# Substitutions in a minibinder against a Legionella DUF4325 protein

The target is a DUF4325 domain-containing protein from Legionella, or possibly one domain of it.

Target sequence: MKTSFKIQLKDLVNSNSSRSNAAKAFELIIECLNKYQSIEINLADVNFTPSVADEVIGKLAETLGASQFKEKIIVSNFSDAQMSLMRHVIGRRMSKKQTCRL

Starting binder, 64 residues: MSEEDLTLEELKRRLQQEALQYLPEAYAEAPSPEEADRRFREFREEQRRRFERVARRQLRRRAA

A model of the two together, with the target as the first chain:
Amino acid sequence: MKTSFKIQLKDLVNSNSSRSNAAKAFELIIECLNKYQSIEINLADVNFTPSVADEVIGKLAETLGASQFKEKIIVSNFSDAQMSLMRHVIGRRMSKKQTCRL
Amino acid sequence: MSEEDLTLEELKRRLQQEALQYLPEAYAEAPSPEEADRRFREFREEQRRRFERVARRQLRRRAA
Repeated sequence: MKTSFKIQLKDLVNSNSSRSNAAKAFELIIECLNKYQSIEINLADVNFTPSVADEVIGKLAETLGASQFKEKIIVSNFSDAQMSLMRHVIGRRMSKKQTCRL
Repeated sequence: MSEEDLTLEELKRRLQQEALQYLPEAYAEAPSPEEADRRFREFREEQRRRFERVARRQLRRRAA
């Protein structure tokens, strides 16, 4: 098993159908975690919209949980603005992870 | 390798990844999103102080 794999997010989501492509990018990353110990997600040149951030980064944090996200996910080449967007989507999903609102 | 052996650019990248890794933990563990936001701001402020300390030490080593 290889230790890490680098993904260029722009290659997966920079198209006309960014929400659909973001969902596909998420599934690809999850599949790669079956083969690799960690995944580096490179944000260079990506159209990093709120929808893309939420469907990829927010959903990864929610799905993996804090421990595995820290262990397995590396994100690179992001600005302070993109950090703020990732904070927003992670915060929203992780704060709602408990579904006891019935 | 210690933080003092990194270039300032390498240190900055390391701190950015540390901050990103902290986010899910902060929001999962805090009693409210507002408290998580406060904890994240404090985390970043501590990182800023660490960065400044290393930068000052590197300048002093060059001056010696």

Every structure and outcome here is a computer prediction, with no laboratory measurement behind it.

## Trial 1: Q16I, A19P, L20M, F40Y

With Q16I, A19P, L20M and F40Y, predicted affinity is far lower. In the parent, Q16 rests on target F78, L20 sits among target V75, F78, M83 and M86, and F40 touches target R87. The variant cannot be placed reliably on the target. Proline at 19 may disrupt the binder's first helix, but its effect is not isolated.

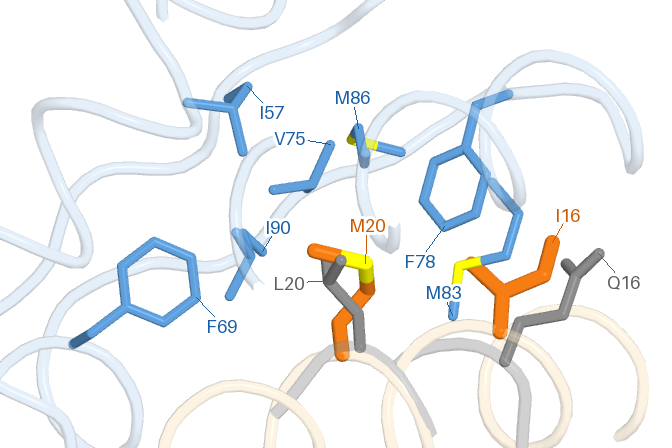
L20M and Q16I near target V75, F78, M83 and M86, with old side chains gray, new ones orange and target residues blue. In every panel, a dashed line is a polar contact in that particular model; only those that persist from model to model count as bonds in the text.

## Trial 2: L20Y, L23Y, Y27W, P33H

L20Y, L23Y, Y27W and P33H give a much poorer predicted binder. The parent's L23, Y27 and P33 lie along a target helix, from R87 to S95. All four replacements are larger and may crowd the interface, although no dependable complex emerges to show this.

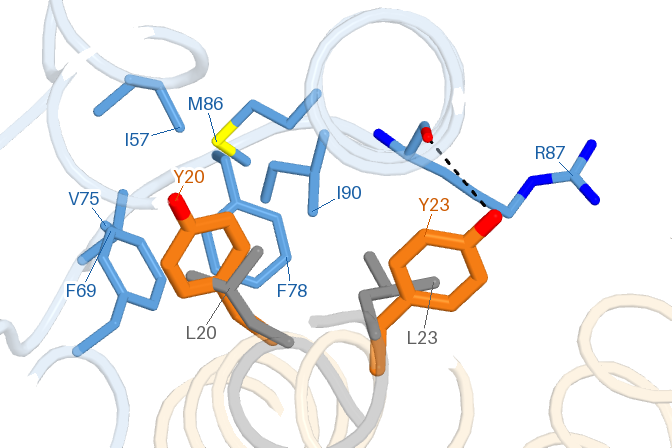
L20Y and L23Y near target F78, M86, R87 and I90.

## Trial 3: L23Y, P24I

The pair L23Y and P24I is predicted to be strongly deleterious. In the parent, L23 contacts target R87 and I90, and P24 occupies a hydrophobic patch formed by target A61, A66, F69 and I90. The variant's placement is uncertain, and either substitution could be responsible.

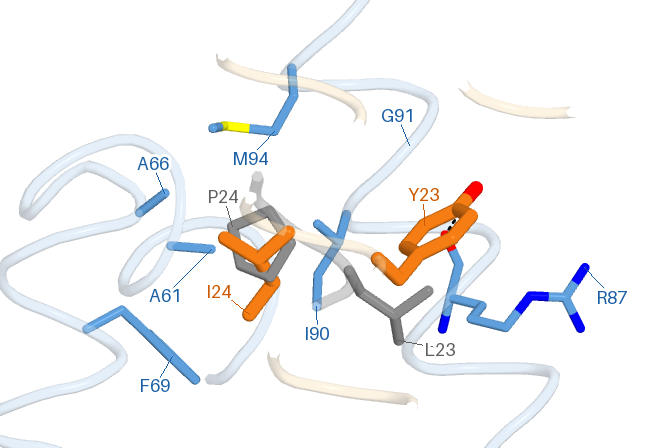
P24I and L23Y near target A61, A66, F69, R87 and I90.

## Trial 4: Q21N, P24I, Y27F, Q58H

With Q21N, P24I, Y27F and Q58H, computed binding goes up. I24 keeps all four of proline's partners and may fill their patch more fully, while restoring a backbone NH to the binder's first helix. F27 stays against target G91 and M94, loses target R87 and gains a backbone hydrogen bond to target Q98. N21 still touches target K70 but no longer hydrogen bonds to its backbone. Position 58, in the second helix, has no lasting target contact before or after.

Nearby, binder L20 trades target M83 for F69, while binder E25 and F40 gain target A66 and M83, respectively. No substitution can take sole credit, but I24 is evidently tolerated here, which casts suspicion on L23Y in trial 3. This variant becomes the parent.

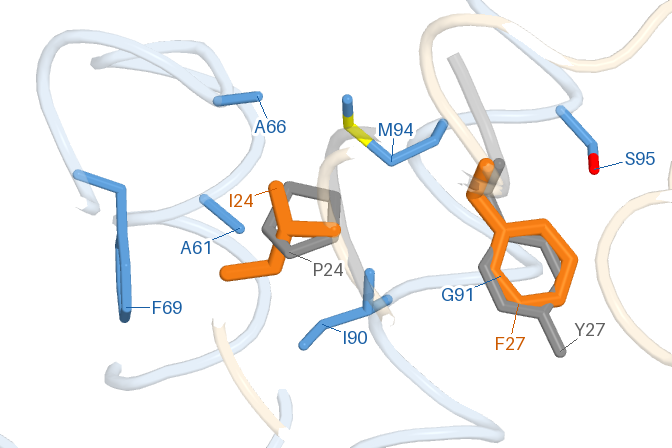
P24I and Y27F near target A61, A66, F69, I90, G91 and M94.

## Trial 5: A19G, E25A

A19G and E25A, both in the first helix, are together predicted to be beneficial. G19, like the alanine before it, only grazes target M83. A25 gives up a salt bridge to target K70 and most of the contact with target A66. Elsewhere, binder K12 gains a salt bridge to target D80, and L20 regains target M83. The local contacts do not explain the gain, though a small shift in how the helix sits might. Both substitutions are carried into the new parent.

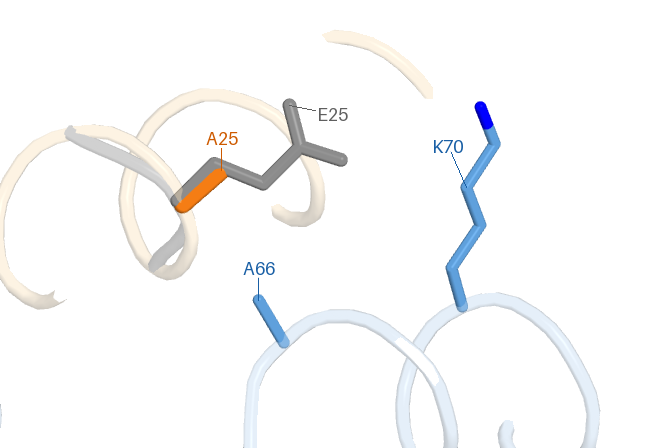
E25A beside target A66 and K70.

## Trial 6: F27I, R44I

Computed binding goes down sharply with F27I and R44I. In this parent, F27 lies against target R87, G91 and M94; I27 exchanges R87 for I90. Glycine leaves a shallow spot on the target helix, which a flat ring may cover better than a branched side chain. In the binder's second helix, I44 cannot replace the salt bridge from R44 to target D80. Either change could be costly.

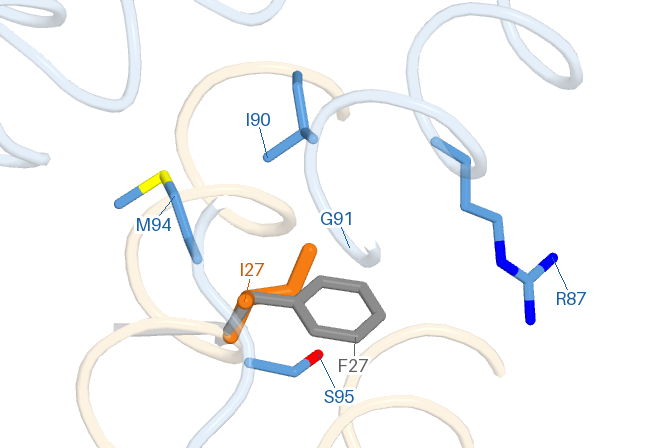
F27I near target R87, I90, G91 and M94.

## Trial 7: K12E, R44E

After the charge reversals K12E and R44E, predicted affinity is much lower. Both parent residues form salt bridges with target D80, and neither glutamate keeps a steady target contact. Binder Q17 also loses its packing on target I74, and L20 loses target F78. Target D80 appears to favor positive neighbors, although the two positions' shares cannot be separated.

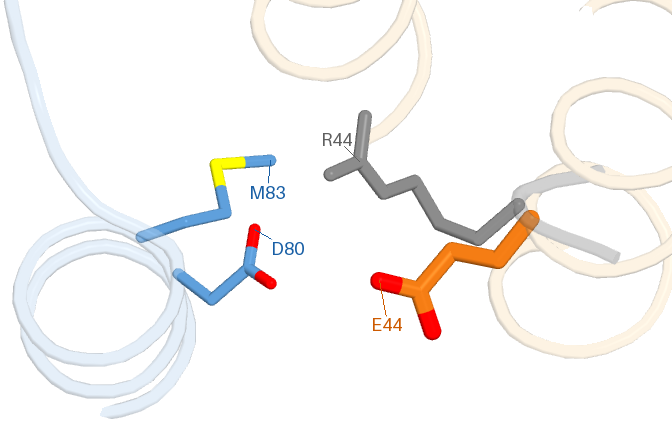
R44E near target D80 and M83.

## Trial 8: L20Q, F27D, F40L, R44Y

L20Q, F27D, F40L and R44Y make a far poorer predicted binder. The model finds no convincing complex. Polar groups at 20 and 27 probably suit their largely nonpolar surroundings badly. The variant also removes the F40 ring that lies on target M83 and R87, and the charge that pairs R44 with target D80.

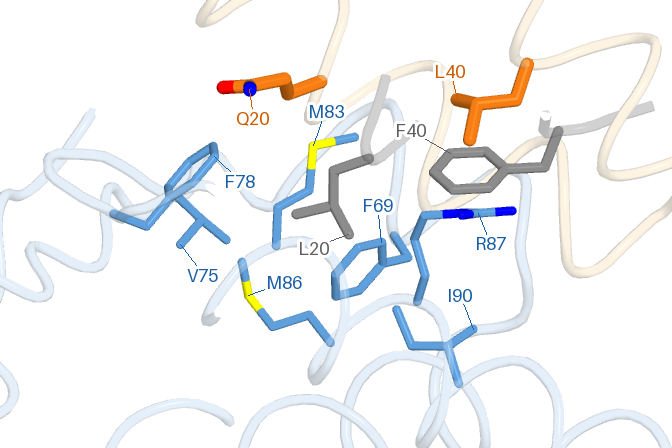
L20Q and F40L near target F69, V75, F78, M83 and R87.

## Trial 9: Q17N, L20M, F27W, D37Y

The combination Q17N, L20M, F27W and D37Y is predicted to be highly deleterious. The parent's Q17 hydrogen bonds to the backbone of target strand residues I73 and V75, a reach that asparagine may lack. Tyrosine cannot reproduce the salt bridge from D37 to target R87, and M20 and W27 reshape two packing sites. Without a trustworthy pose, these remain only possible causes.

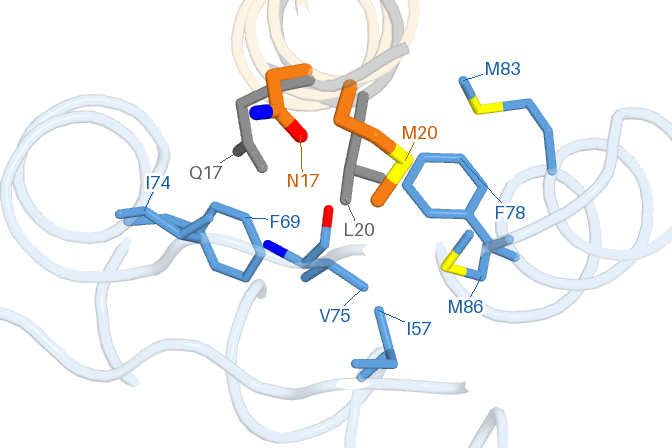
L20M and Q17N, overlaid on the parent's pose, near target I74, V75, F78 and M86.

## Trial 10: N21K, S32K

With N21K and S32K, predicted affinity is lower. K21 still lies against target K70, and K32, in the binder's loop, brushes target Q98 as serine did. However, binder Q17 loses its hydrogen bond to target I73 and its packing on I74, and binder I24 loses target A61. Repulsion between binder K21 and target K70 could be unsettling the helix.

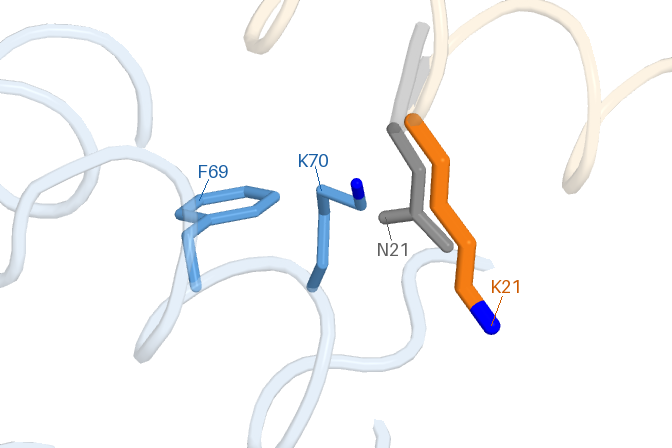
N21K beside target F69 and K70.

## Trial 11: Q16E, Q17N, A25F, F27Y

Computed binding goes down with Q16E, Q17N, A25F and F27Y. The parent's Q16 hydrogen bonds to target D80 and the backbone of target F78; E16, lacking a side-chain donor, keeps only the packing on F78. The shorter N17 loses both bonds to the target strand, and the salt bridge from binder K12 to target D80 disappears. F25 hardly reaches target A66, and Y27 loses target R87. The weakened polar network is a plausible cause.

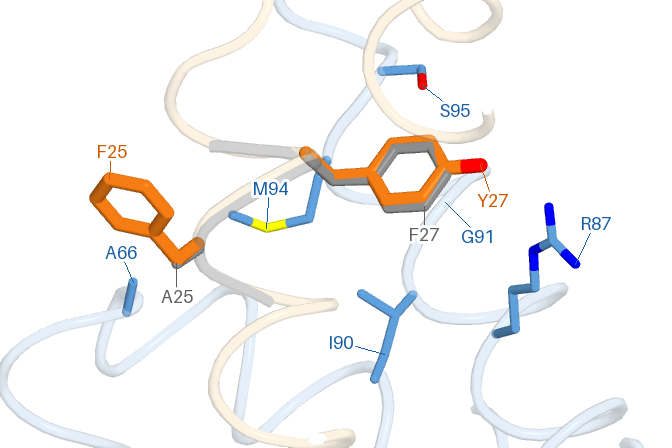
F27Y and A25F near target A66, R87, G91 and M94.

## Trial 12: K12Y, N21V, S32H, D37E

Together, K12Y, N21V, S32H and D37E are predicted to be neutral. Y12 replaces the salt bridge to target D80 with a hydrogen bond, V21 keeps the contact with target K70, and E37 preserves the salt bridge to target R87 while adding packing. H32 loses only a marginal contact with target Q98. The main pairings survive, which may explain the tolerance. The parent is retained.

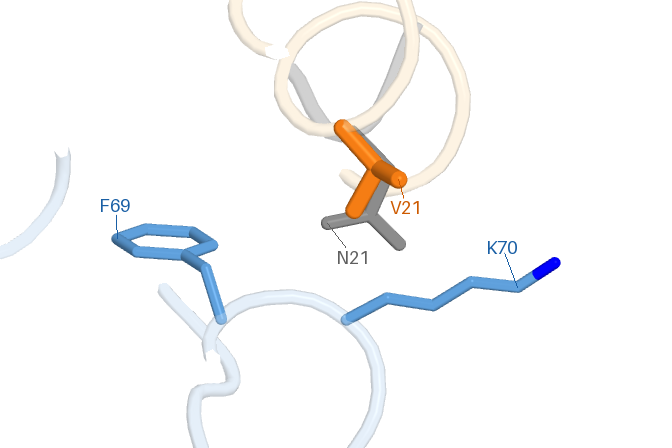
N21V beside target F69 and K70.

## Trial 13: L20I, L23Y, I24V, R44Q

L20I, L23Y, I24V and R44Q yield a much poorer predicted binder. No reliable pose is found. Three neighboring hydrophobic side chains change shape at once, and Q44 lacks the charge to pair with target D80. This is the third large predicted loss involving L23Y, though it is never tested alone.

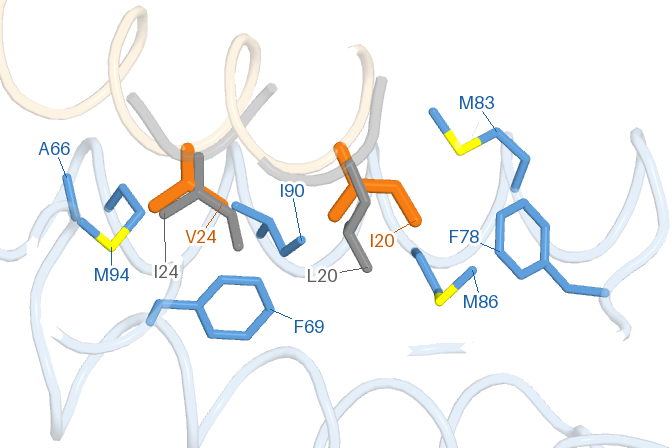
L20I and I24V near target A66, F69, F78, M86 and I90.

## Trial 14: L20I, N21G, L23H, F27I

With L20I, N21G, L23H and F27I, computed binding falls steeply. The variant's position on the target is unresolved. I20 and I27 branch close to the backbone and may fit less well, H23 brings polarity toward target I90, and G21 removes the side chain that met target K70.

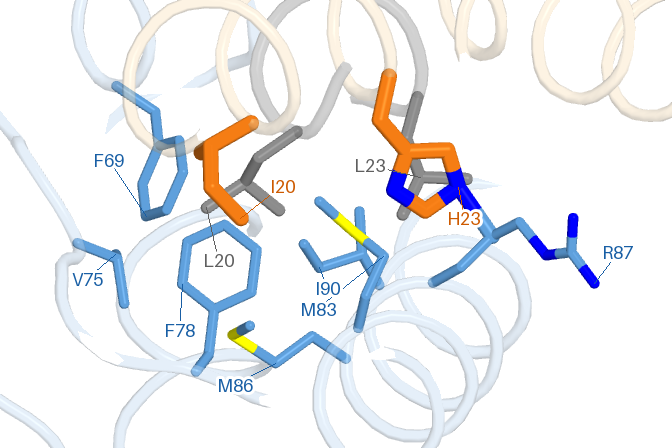
L20I and L23H near target F78, M86, R87 and I90.

## Trial 15: Q16E, F27H

Q16E with F27H is predicted to be deleterious. E16 again loses its hydrogen bonds, and here its negative charge sits close to target D80. Binder K12 and R44 both lose their salt bridges to that aspartate, and L20 loses target F78. H27 keeps target G91 and M94 but not R87. Charge repulsion may contribute, as may the smaller, more polar ring.

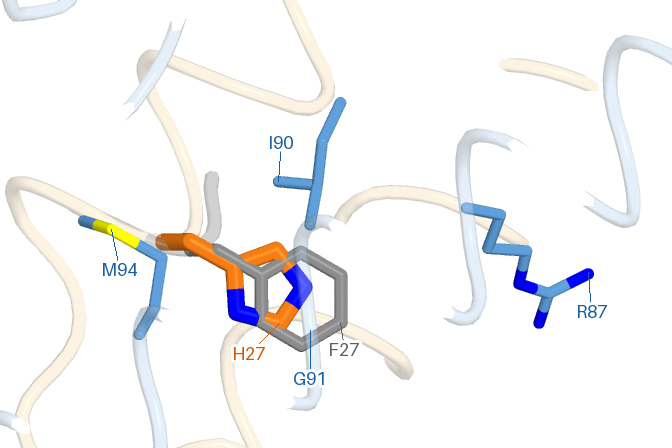
F27H near target R87, I90, G91 and M94.

## Trial 16: E3D, E10Q, Q16N, E45R

With E3D, E10Q, Q16N and E45R, predicted affinity is essentially unchanged. Positions 3, 10 and 45 make no steady target contact in either design. N16 packs on target F78 without glutamine's hydrogen bonds, and binder L20 loses target F78. Those bonds therefore seem dispensable, suggesting that any harm from E16 owes more to its charge. The parent stays.

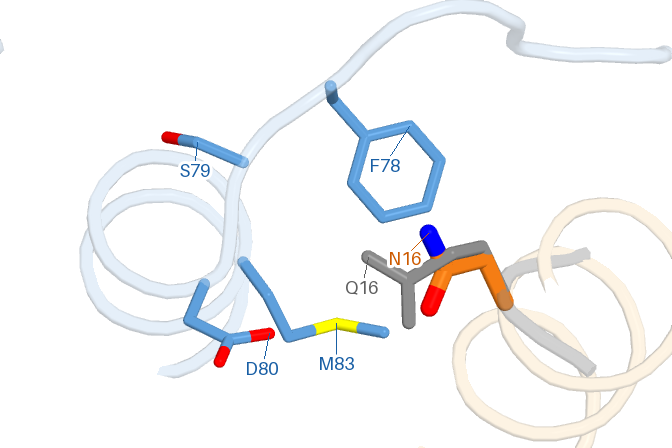
Q16N near target F78, S79 and D80.

## Trial 17: Q16E, L23M, F27N, F40I

Computed binding is far lower with Q16E, L23M, F27N and F40I. E16 keeps only its packing on target F78, and M23 trades target I90 for M83. N27 retains just target M94, and I40 just target R87. Binder L20 also loses target F78 and M86. Thinner hydrophobic packing across several positions probably accounts for much of the loss.

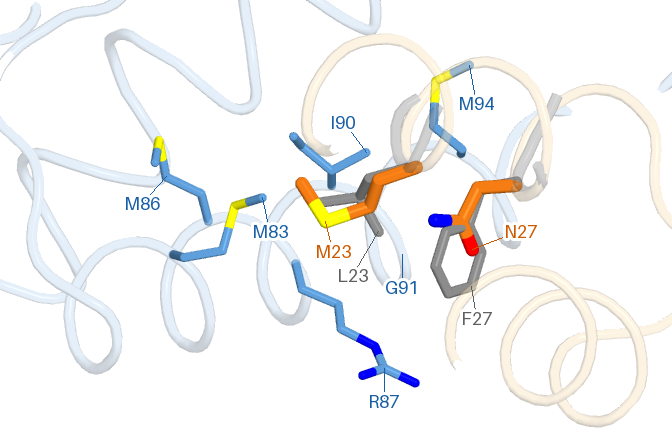
F27N and L23M near target M83, R87, I90, G91 and M94.

## What the target wants from a binder

The best predicted binder comes from trial 5 and differs from the start by A19G, Q21N, P24I, E25A, Y27F and Q58H.

Final sequence: MSEEDLTLEELKRRLQQEGLNYLIAAFAEAPSPEEADRRFREFREEQRRRFERVARRHLRRRAA

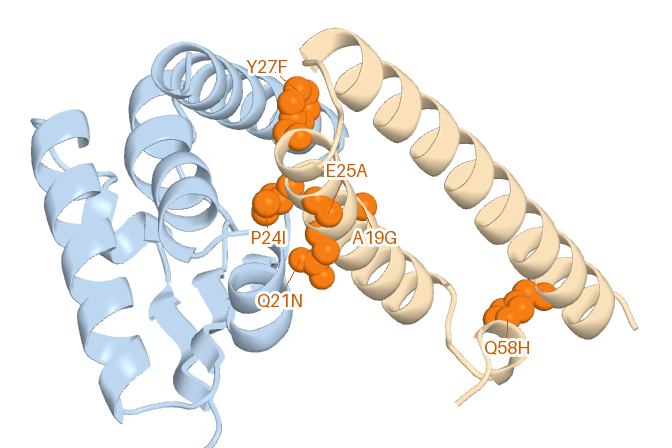
The whole final complex, with the target pale blue, the binder pale orange and side chains that differ from the start as orange spheres.

The predictions favor a hydrophobic stripe along the binder's first helix: L20 against target F69, V75, F78, M83 and M86; L23 against target R87 and I90; I24 against target A61, A66, F69 and I90; and F27 over target R87, G91 and M94. F40 adds packing on target M83 and R87 from the second helix. Every variant that replaces either leucine shows a large predicted loss, even when the replacement is also hydrophobic.

Around this stripe, the predictions favor Q17 reaching the target's strand backbone, an acidic residue at 37 facing target R87, and arginine at 44 with lysine or tyrosine at 12 facing target D80. Uncharged side chains suit positions 16 (glutamine or asparagine) and 21 (asparagine or valine). They disfavor acidic residues near target D80, lysine beside target K70, tyrosine at 23, and polar or branched replacements for F27. Because every trial combines substitutions, each of these single-position preferences remains an inference.